Minibinder design against a Bacteroidota response regulator

A valine near the start of a helix formed the centre of the binding site on the target, a response regulator from Bacteroidota. An acidic loop lay just before it, and a patch of leucines and phenylalanines lay beyond it. The starting binder was a helical miniprotein of 73 residues.

Target sequence: MLIINDKVLTTCKVTDDMKSILLVDDEKVFVDGLKLLLEKHGFLVTTASNGEEGLAAFFSKPFDLVITDIRMPGNNGLQLISDVRKRNDRVKILAMSGGGYIPADDYLRISKLFGADRILSKPFLFDQLLEEINALIPN

Starting binder sequence: MSLRELLREFGLSGLDERELRREFRKEFRRFIRDLREGRVSKRKKRLMKRLFEQMPPELMPPGLKAIMKEIFD

The predicted pose of the binder on its target:
Amino acid sequence: MLIINDKVLTTCKVTDDMKSILLVDDEKVFVDGLKLLLEKHGFLVTTASNGEEGLAAFFSKPFDLVITDIRMPGNNGLQLISDVRKRNDRVKILAMSGGGYIPADDYLRISKLFGADRILSKPFLFDQLLEEINALIPN
Amino acid sequence: MSLRELLREFGLSGLDERELRREFRKEFRRFIRDLREGRVSKRKKRLMKRLFEQMPPELMPPGLKAIMKEIFD
């Protein structure tokens, strides 16, 4: 946006200052709700409903963080993490796990073998997620 | 307001559990879309909050209840 006076020019913040999140989960209601909340907190959110769609989105533009459910049908989430990490070992990856309990061996496998930076068990409060996001991609 | 009355307000009366699980998801997605677009009345927001609070947890997607509390504030 080109502006004639100084005030409008100084208020034209480009969206490249905002952190961009790729959110992958096959439960569409959960995705819609989480996207709404993340957007309210100043994030750009792109969504996908499975690993294949998520990977295509990941290749289409840069992201600061990938949030993916790992218990999608067909083991799609773990494969997505692996494929993303093969392409980019710097992007932050937050895995979501359903079922409430993550055995220590599974936690180590997901982080060390597949390359997730953090794992968060459902159910979680939005504030818990926001704390993890802010730790992974600080402003 | 009872769960039956709340379900009636959203057109979800007379459904079995499987149908209710499916139709509630559709209704809640519509509600989120309408919220994003500024098309939800205070009354409808209050009614959806009450329905959301009273829905049996087995009919809700895992984790949805925990993250969505903020939307109703």

That valine, target Val29, was held between binder helices 2 and 4. Helix 2 also paired arginines with the target's acidic side chains, while helix 4 covered the hydrophobic patch. All structures and effects on binding came from computation, not experiment. Each trial altered the best design so far, called the template, and was compared with it.

1. Binder Arg25 was changed to Lys and Arg29 to Gln, both in helix 2. Arg25 had formed a salt bridge with target Glu27 and touched Val29, while Arg29 had bridged to Asp32 and lain against Lys28 and Val29. The variant ranked lower and was dropped. Lys25 kept the same partners, Gln29 lost the salt bridge, and binder Ile32 gained contact with target Gly33. Either the shorter reach of lysine or the polar, uncharged glutamine may have been responsible.

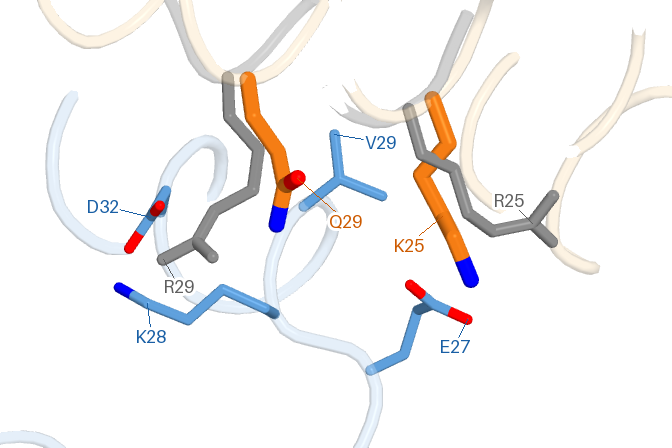
Arg25 to Lys and Arg29 to Gln near target Glu27, Lys28, Val29 and Asp32, with old side chains gray, new ones orange and target residues blue. Throughout, dashed lines are the polar contacts of just the one model drawn; some don't hold up in repeat predictions, and the text doesn't count them.

2. Binder Pro62, in the loop before helix 4, was changed to Arg, and Ile71, in that helix, to Leu. The proline had only grazed target Phe30, and the isoleucine had rested on Leu36 and Leu37. The modelled interaction got stronger, and this design became the template. Arg62 formed salt bridges with target Asp25 and Asp26 and a backbone hydrogen bond to Glu27, while Leu71 met Gly33 and Leu37. Binder Ala66 also gained a backbone hydrogen bond with target Phe126. A positive charge probably suited the acidic loop despite nearby target Lys122, although the two changes were not tested separately.

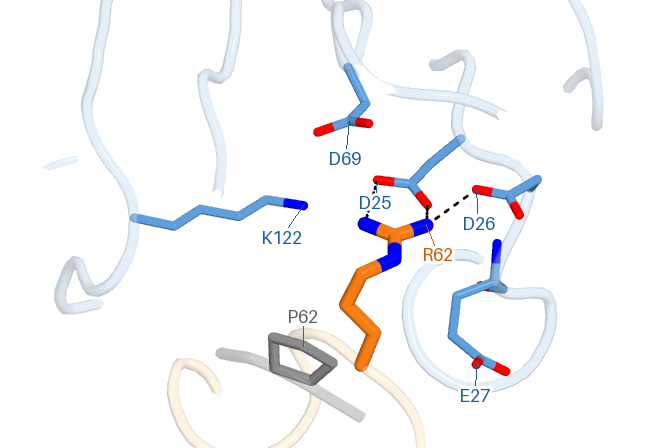
Pro62 to Arg near target Asp25, Asp26, Glu27, Asp69 and Lys122.

3. Binder Glu5 in helix 1 and Lys65 in helix 4 were both changed to Ala. Neither had made lasting contact with the target. The predicted effect was negative, so the template stayed. The alanines made no lasting contact either, and the interface offered no explanation.

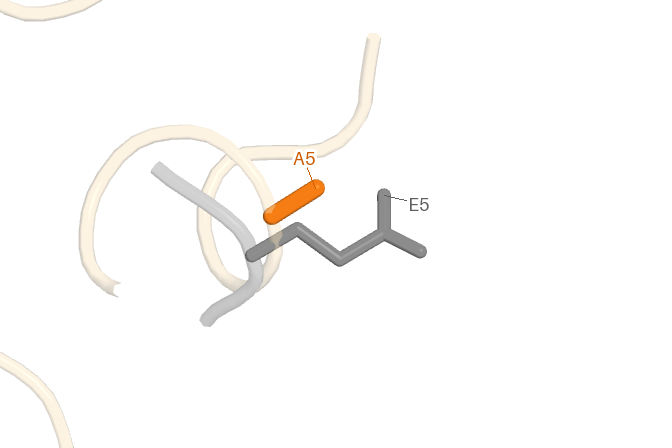
Glu5 to Ala, with no target residue near enough to be drawn.

4. Binder Arg62 was changed to Tyr and Glu70 to Phe. Arg62 had engaged the target's acidic loop, and Glu70, in helix 4, had lain against target Leu37 and Phe126, close to the like charge of Asp127. The variant ranked far lower and was discarded. It could not be placed reliably on the target, so its contacts were unknown. Losing the arginine's salt bridges was a plausible cause, though a bulky ring at position 70 may also have interfered.

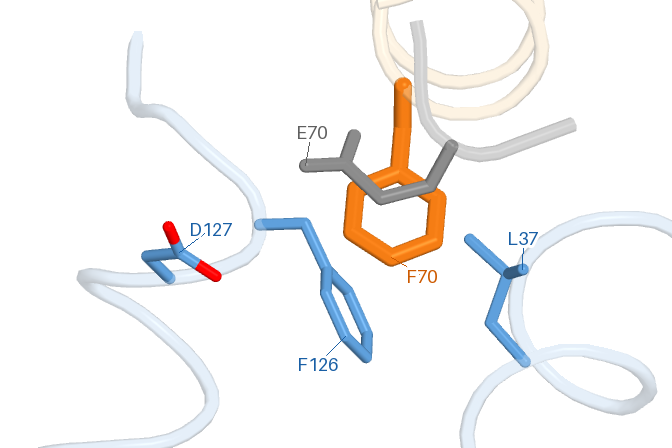
Glu70 to Phe, overlaid on the template's pose, near target Leu37, Phe126 and Asp127.

5. Binder Phe28, which sat against target Val29 from helix 2, was changed to Met. This single change was predicted to boost binding and was carried forward. Met28 touched the same valine and found no new partner. Its flexible side chain may have fitted around the branched valine better than a rigid ring had.

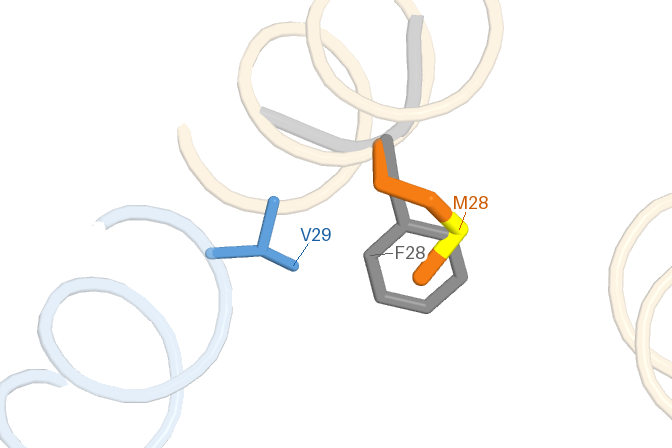
Phe28 to Met beside target Val29.

6. Binder Glu70, next to target Leu37, Phe126 and Asp127, was changed to Pro. The variant ranked about level with the template and was not kept. Pro70 retained the hydrophobic contacts without placing a negative charge near Asp127, while binder Ile32 lost touch with target Val29. Any relief of repulsion was apparently small or offset elsewhere.

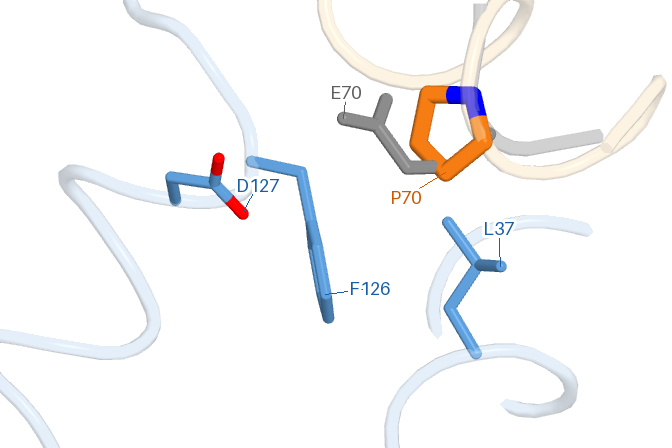
Glu70 to Pro near target Leu37, Phe126 and Asp127.

7. Binder Arg25 was changed to Glu and Glu70 to Leu. Arg25 had paired with target Glu27 and touched Val29, and Glu70 still rested on Leu37 and Phe126. The design underperformed by a wide margin in silico, leaving the template in place. No dependable binding arrangement emerged. Glu25 would have faced its former acidic partner with a like charge, making repulsion a likely cause, but a contribution from Leu70 could not be excluded.

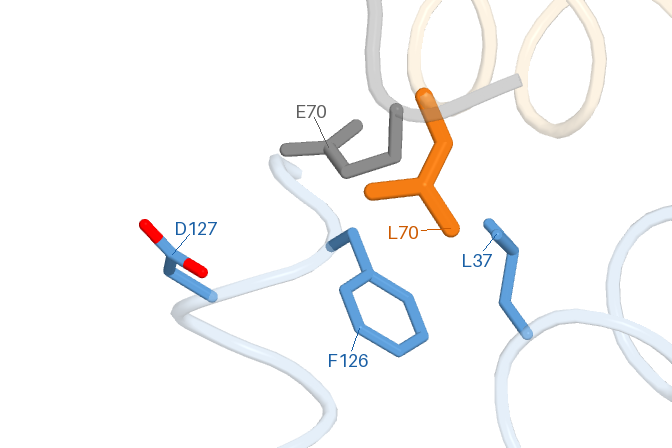
Glu70 to Leu, overlaid on the template's pose, near target Leu37, Phe126 and Asp127.

8. Binder Phe52 was changed to Thr, together with Glu70 to Pro. Phe52, in helix 3, had no persistent target contact, whereas Glu70 touched target Leu37 and Phe126. The pair ranked higher, and both changes entered the template. Pro70 kept those contacts, and Thr52 stayed off the interface. Since Pro70 alone had made no difference in trial 6, the gain appeared to need Thr52, by itself or with the proline. The contacts did not show why, though the binder's own packing might have shifted.

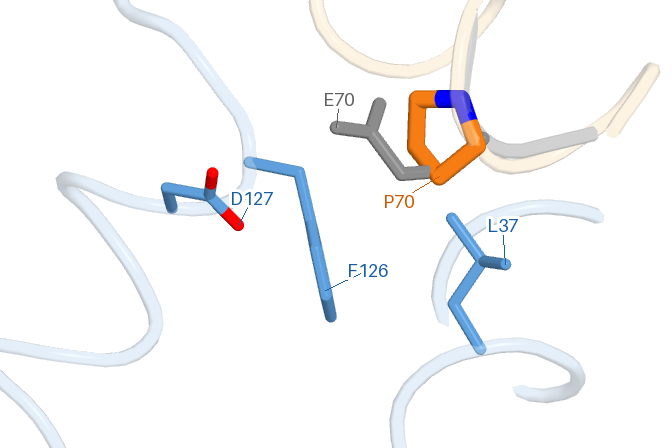
Glu70 to Pro alongside target Leu37, Phe126 and Asp127.

9. Binder Leu35 in helix 2 was changed to Tyr, and Lys42 in helix 3 to Pro. Leu35 had leaned on target Leu36, and Lys42 had no regular partner on the target. The modelled interaction got weaker, and neither change was kept. Tyr35 still met Leu36 and helix 4 gained hydrophobic contacts, but the backbone hydrogen bonds from binder Arg62 to target Glu27 and from binder Ala66 to target Phe126 disappeared. The larger ring or a proline-distorted helix may have shifted how the binder sat.

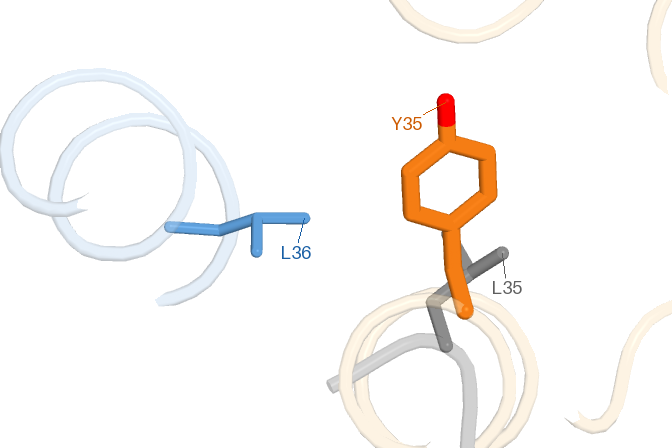
Leu35 to Tyr beside target Leu36.

10. Binder Gly63 in the loop was changed to Leu, and Ala66 in helix 4 to Met. Gly63 had scarcely reached target Phe30, while Ala66 had touched Phe124 and bonded to the backbone of Phe126. The changes were predicted to diminish binding and were dropped. Leu63 contacted target Phe30, Lys122 and Pro123, and Met66 contacted Pro123, Phe124 and Leu125. However, binder Pro61 came away from target Glu27 and Val29, and binder Arg62 lost its backbone hydrogen bond. The added bulk seemed to win new contacts by displacing the loop.

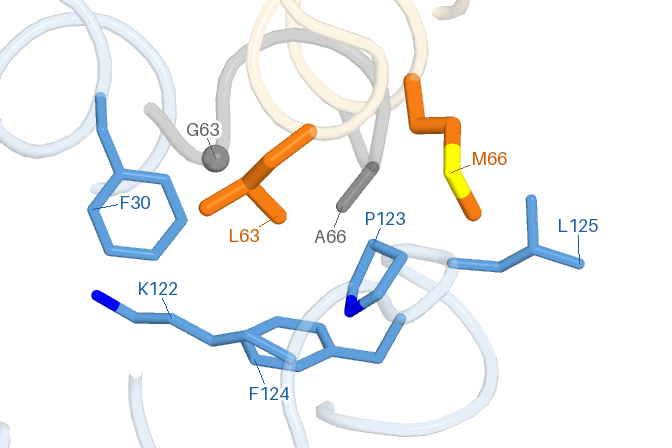
Gly63 to Leu and Ala66 to Met near target Phe30, Lys122, Pro123, Phe124 and Leu125.

11. Binder Arg25 was changed to Gln and Arg62 to Ala. The first had formed a salt bridge with target Glu27, the second with Asp25 and Asp26. The variant ranked lower, so the template kept both arginines. Gln25 made a hydrogen bond to Glu27 and still touched Val29, while Ala62 merely rested against Glu27. The loss of charge pairing with the acidic loop probably mattered, although each position's share was unclear.

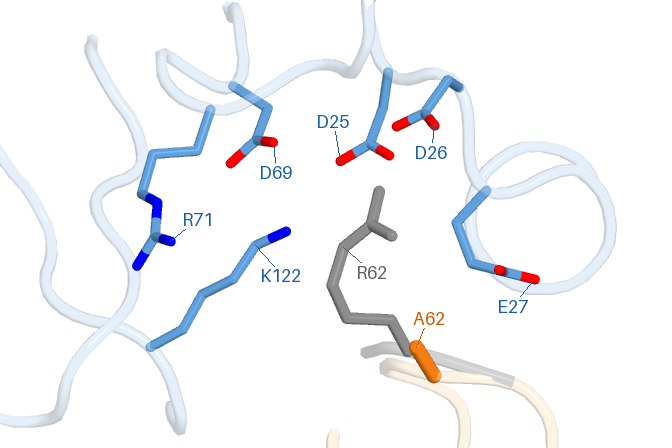
Arg62 to Ala near target Asp25, Asp26, Glu27, Asp69, Arg71 and Lys122.

12. Binder Glu5 was changed to Ala and Glu37, in helix 2, to Asp. Neither had consistently touched the target. The predicted effect was neutral, and the template stood. Both new residues stayed off the interface, though binder Arg36 lost its salt bridge with target Glu39 and binder Arg29 approached the like charge of target Lys28. This suggested that the Glu39 bridge was dispensable, and that Lys65 to Ala had been the costlier change in trial 3, albeit on an earlier template.

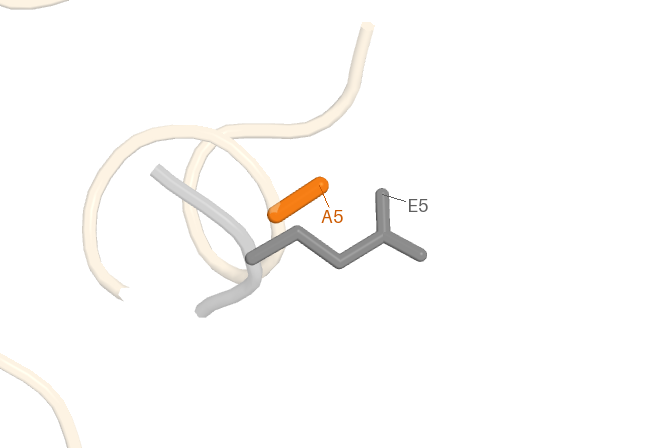
Glu5 to Ala, with no target residue within drawing range.

13. Binder Met28 was changed to Val and Arg29 to Leu. Both had touched target Val29, and Arg29 had also met Lys28 and paired with Asp32. The modelled interaction stayed about as strong, and the changes were not adopted. Val28 and Leu29 preserved the packing without the salt bridge. Binder Leu71 gained contacts with target Gly33 and Leu37, while the binder's loop lost some with Glu27. Aliphatic side chains appeared adequate around the target's valine.

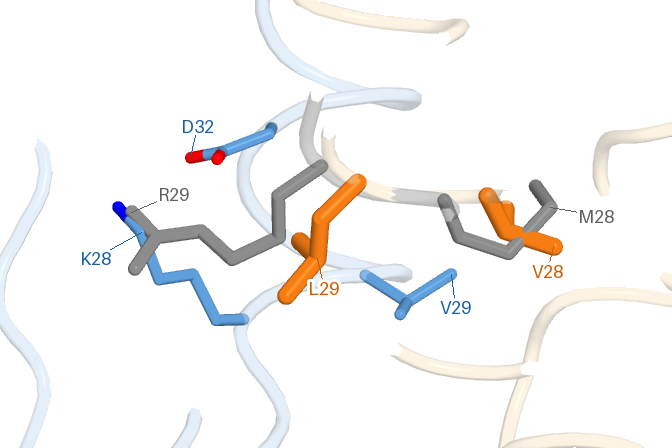
Met28 to Val and Arg29 to Leu near target Lys28, Val29 and Asp32.

14. Binder Arg62 was changed to Asp and Gly63 to Trp. Arg62 had held target Asp25, Asp26 and Glu27, and Gly63 had just brushed Phe30. This design underperformed in silico and was set aside. Asp62 made only a glancing contact with target Pro123, while Trp63 spread over Glu27, Phe30, Lys122 and Pro123. Binder Pro61 lost its contacts, as in trial 10. The acidic loop probably repelled the aspartate, and the tryptophan either failed to compensate or added to the displacement.

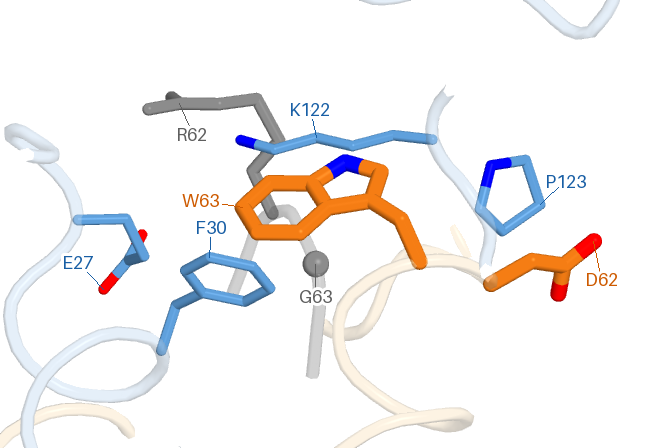
Arg62 to Asp and Gly63 to Trp near target Glu27, Phe30, Lys122 and Pro123, with the template overlaid on the new pose.

15. Binder Arg29, which lay against target Lys28 and Val29 and paired with Asp32, was changed to Leu on its own. The ranking was essentially unchanged, and the template was retained. Leu29 still touched Lys28 and Val29, with some contacts rearranged elsewhere. The Asp32 salt bridge therefore seemed to add little, perhaps because the arginine also sat near positively charged Lys28. Its loss alone was thus unlikely to explain trial 1.

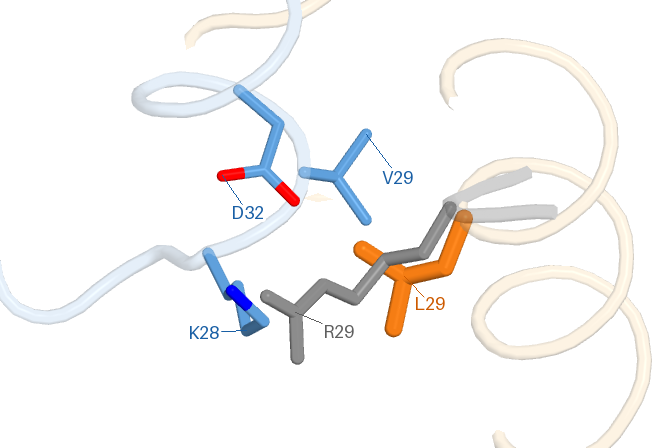
Arg29 to Leu near target Lys28, Val29 and Asp32.

16. Binder Ile32, in helix 2, was changed to Arg. It had nestled against target Asp32 and Gly33. The predicted effect was strongly negative, and the change was rejected. The variant had no well-defined position on the target. Because glycine lacks a side chain, Ile32 had lain close to the backbone of the target helix, where a long, charged residue was probably hard to bury even beside an aspartate.

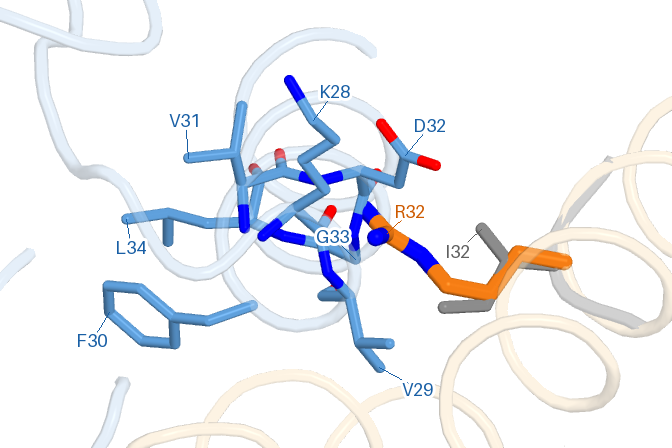
Ile32 to Arg, overlaid on the template's pose, near target residues Lys28 through Leu34.

The best design was the template from trial 8, which ranked far higher than the start and had a confidently predicted interface. It carried Phe28 to Met, Phe52 to Thr, Pro62 to Arg, Glu70 to Pro and Ile71 to Leu.

Final binder sequence: MSLRELLREFGLSGLDERELRREFRKEMRRFIRDLREGRVSKRKKRLMKRLTEQMPPELMPRGLKAIMKPLFD

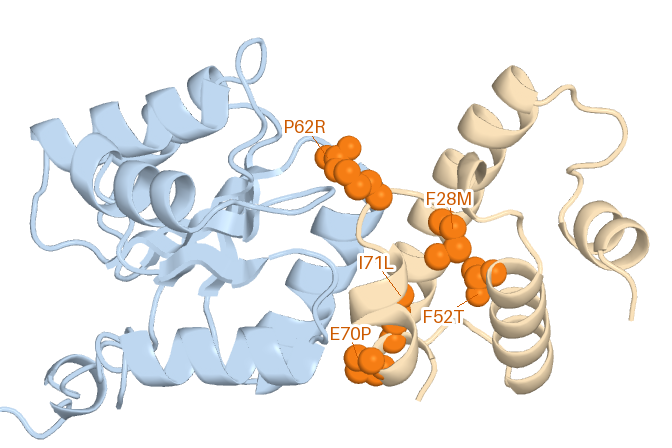
The final complex, with the target pale blue, the binder pale orange and side chains that differ from the start shown as orange spheres.

The predictions favored a binder that brought positive charge to the target's acidic loop, with Arg62 facing Asp25 and Asp26 and Arg25 facing Glu27. Every variant that replaced either arginine ranked lower, though always with a second change present. The salt bridges made by binder Arg29 and Arg36 appeared to matter less.

Along the target helix, the predictions favored closely fitting nonpolar side chains: binder Met28 rather than Phe on target Val29, Ile32 over Gly33, and Leu35 on Leu36. Binder Ile67, which was never varied, covered the patch formed by target Phe30, Leu34, Leu37 and Phe126, with Pro70 beside it. Small residues at binder positions 63 and 66 seemed to keep Pro61 and Arg62 seated, and Thr52 helped from outside the interface, at least alongside Pro70. The clearest thing to avoid was arginine at binder position 32. The paired changes also argued against acidic residues at 25 or 62, and against large hydrophobic side chains at 63, 66 or 70.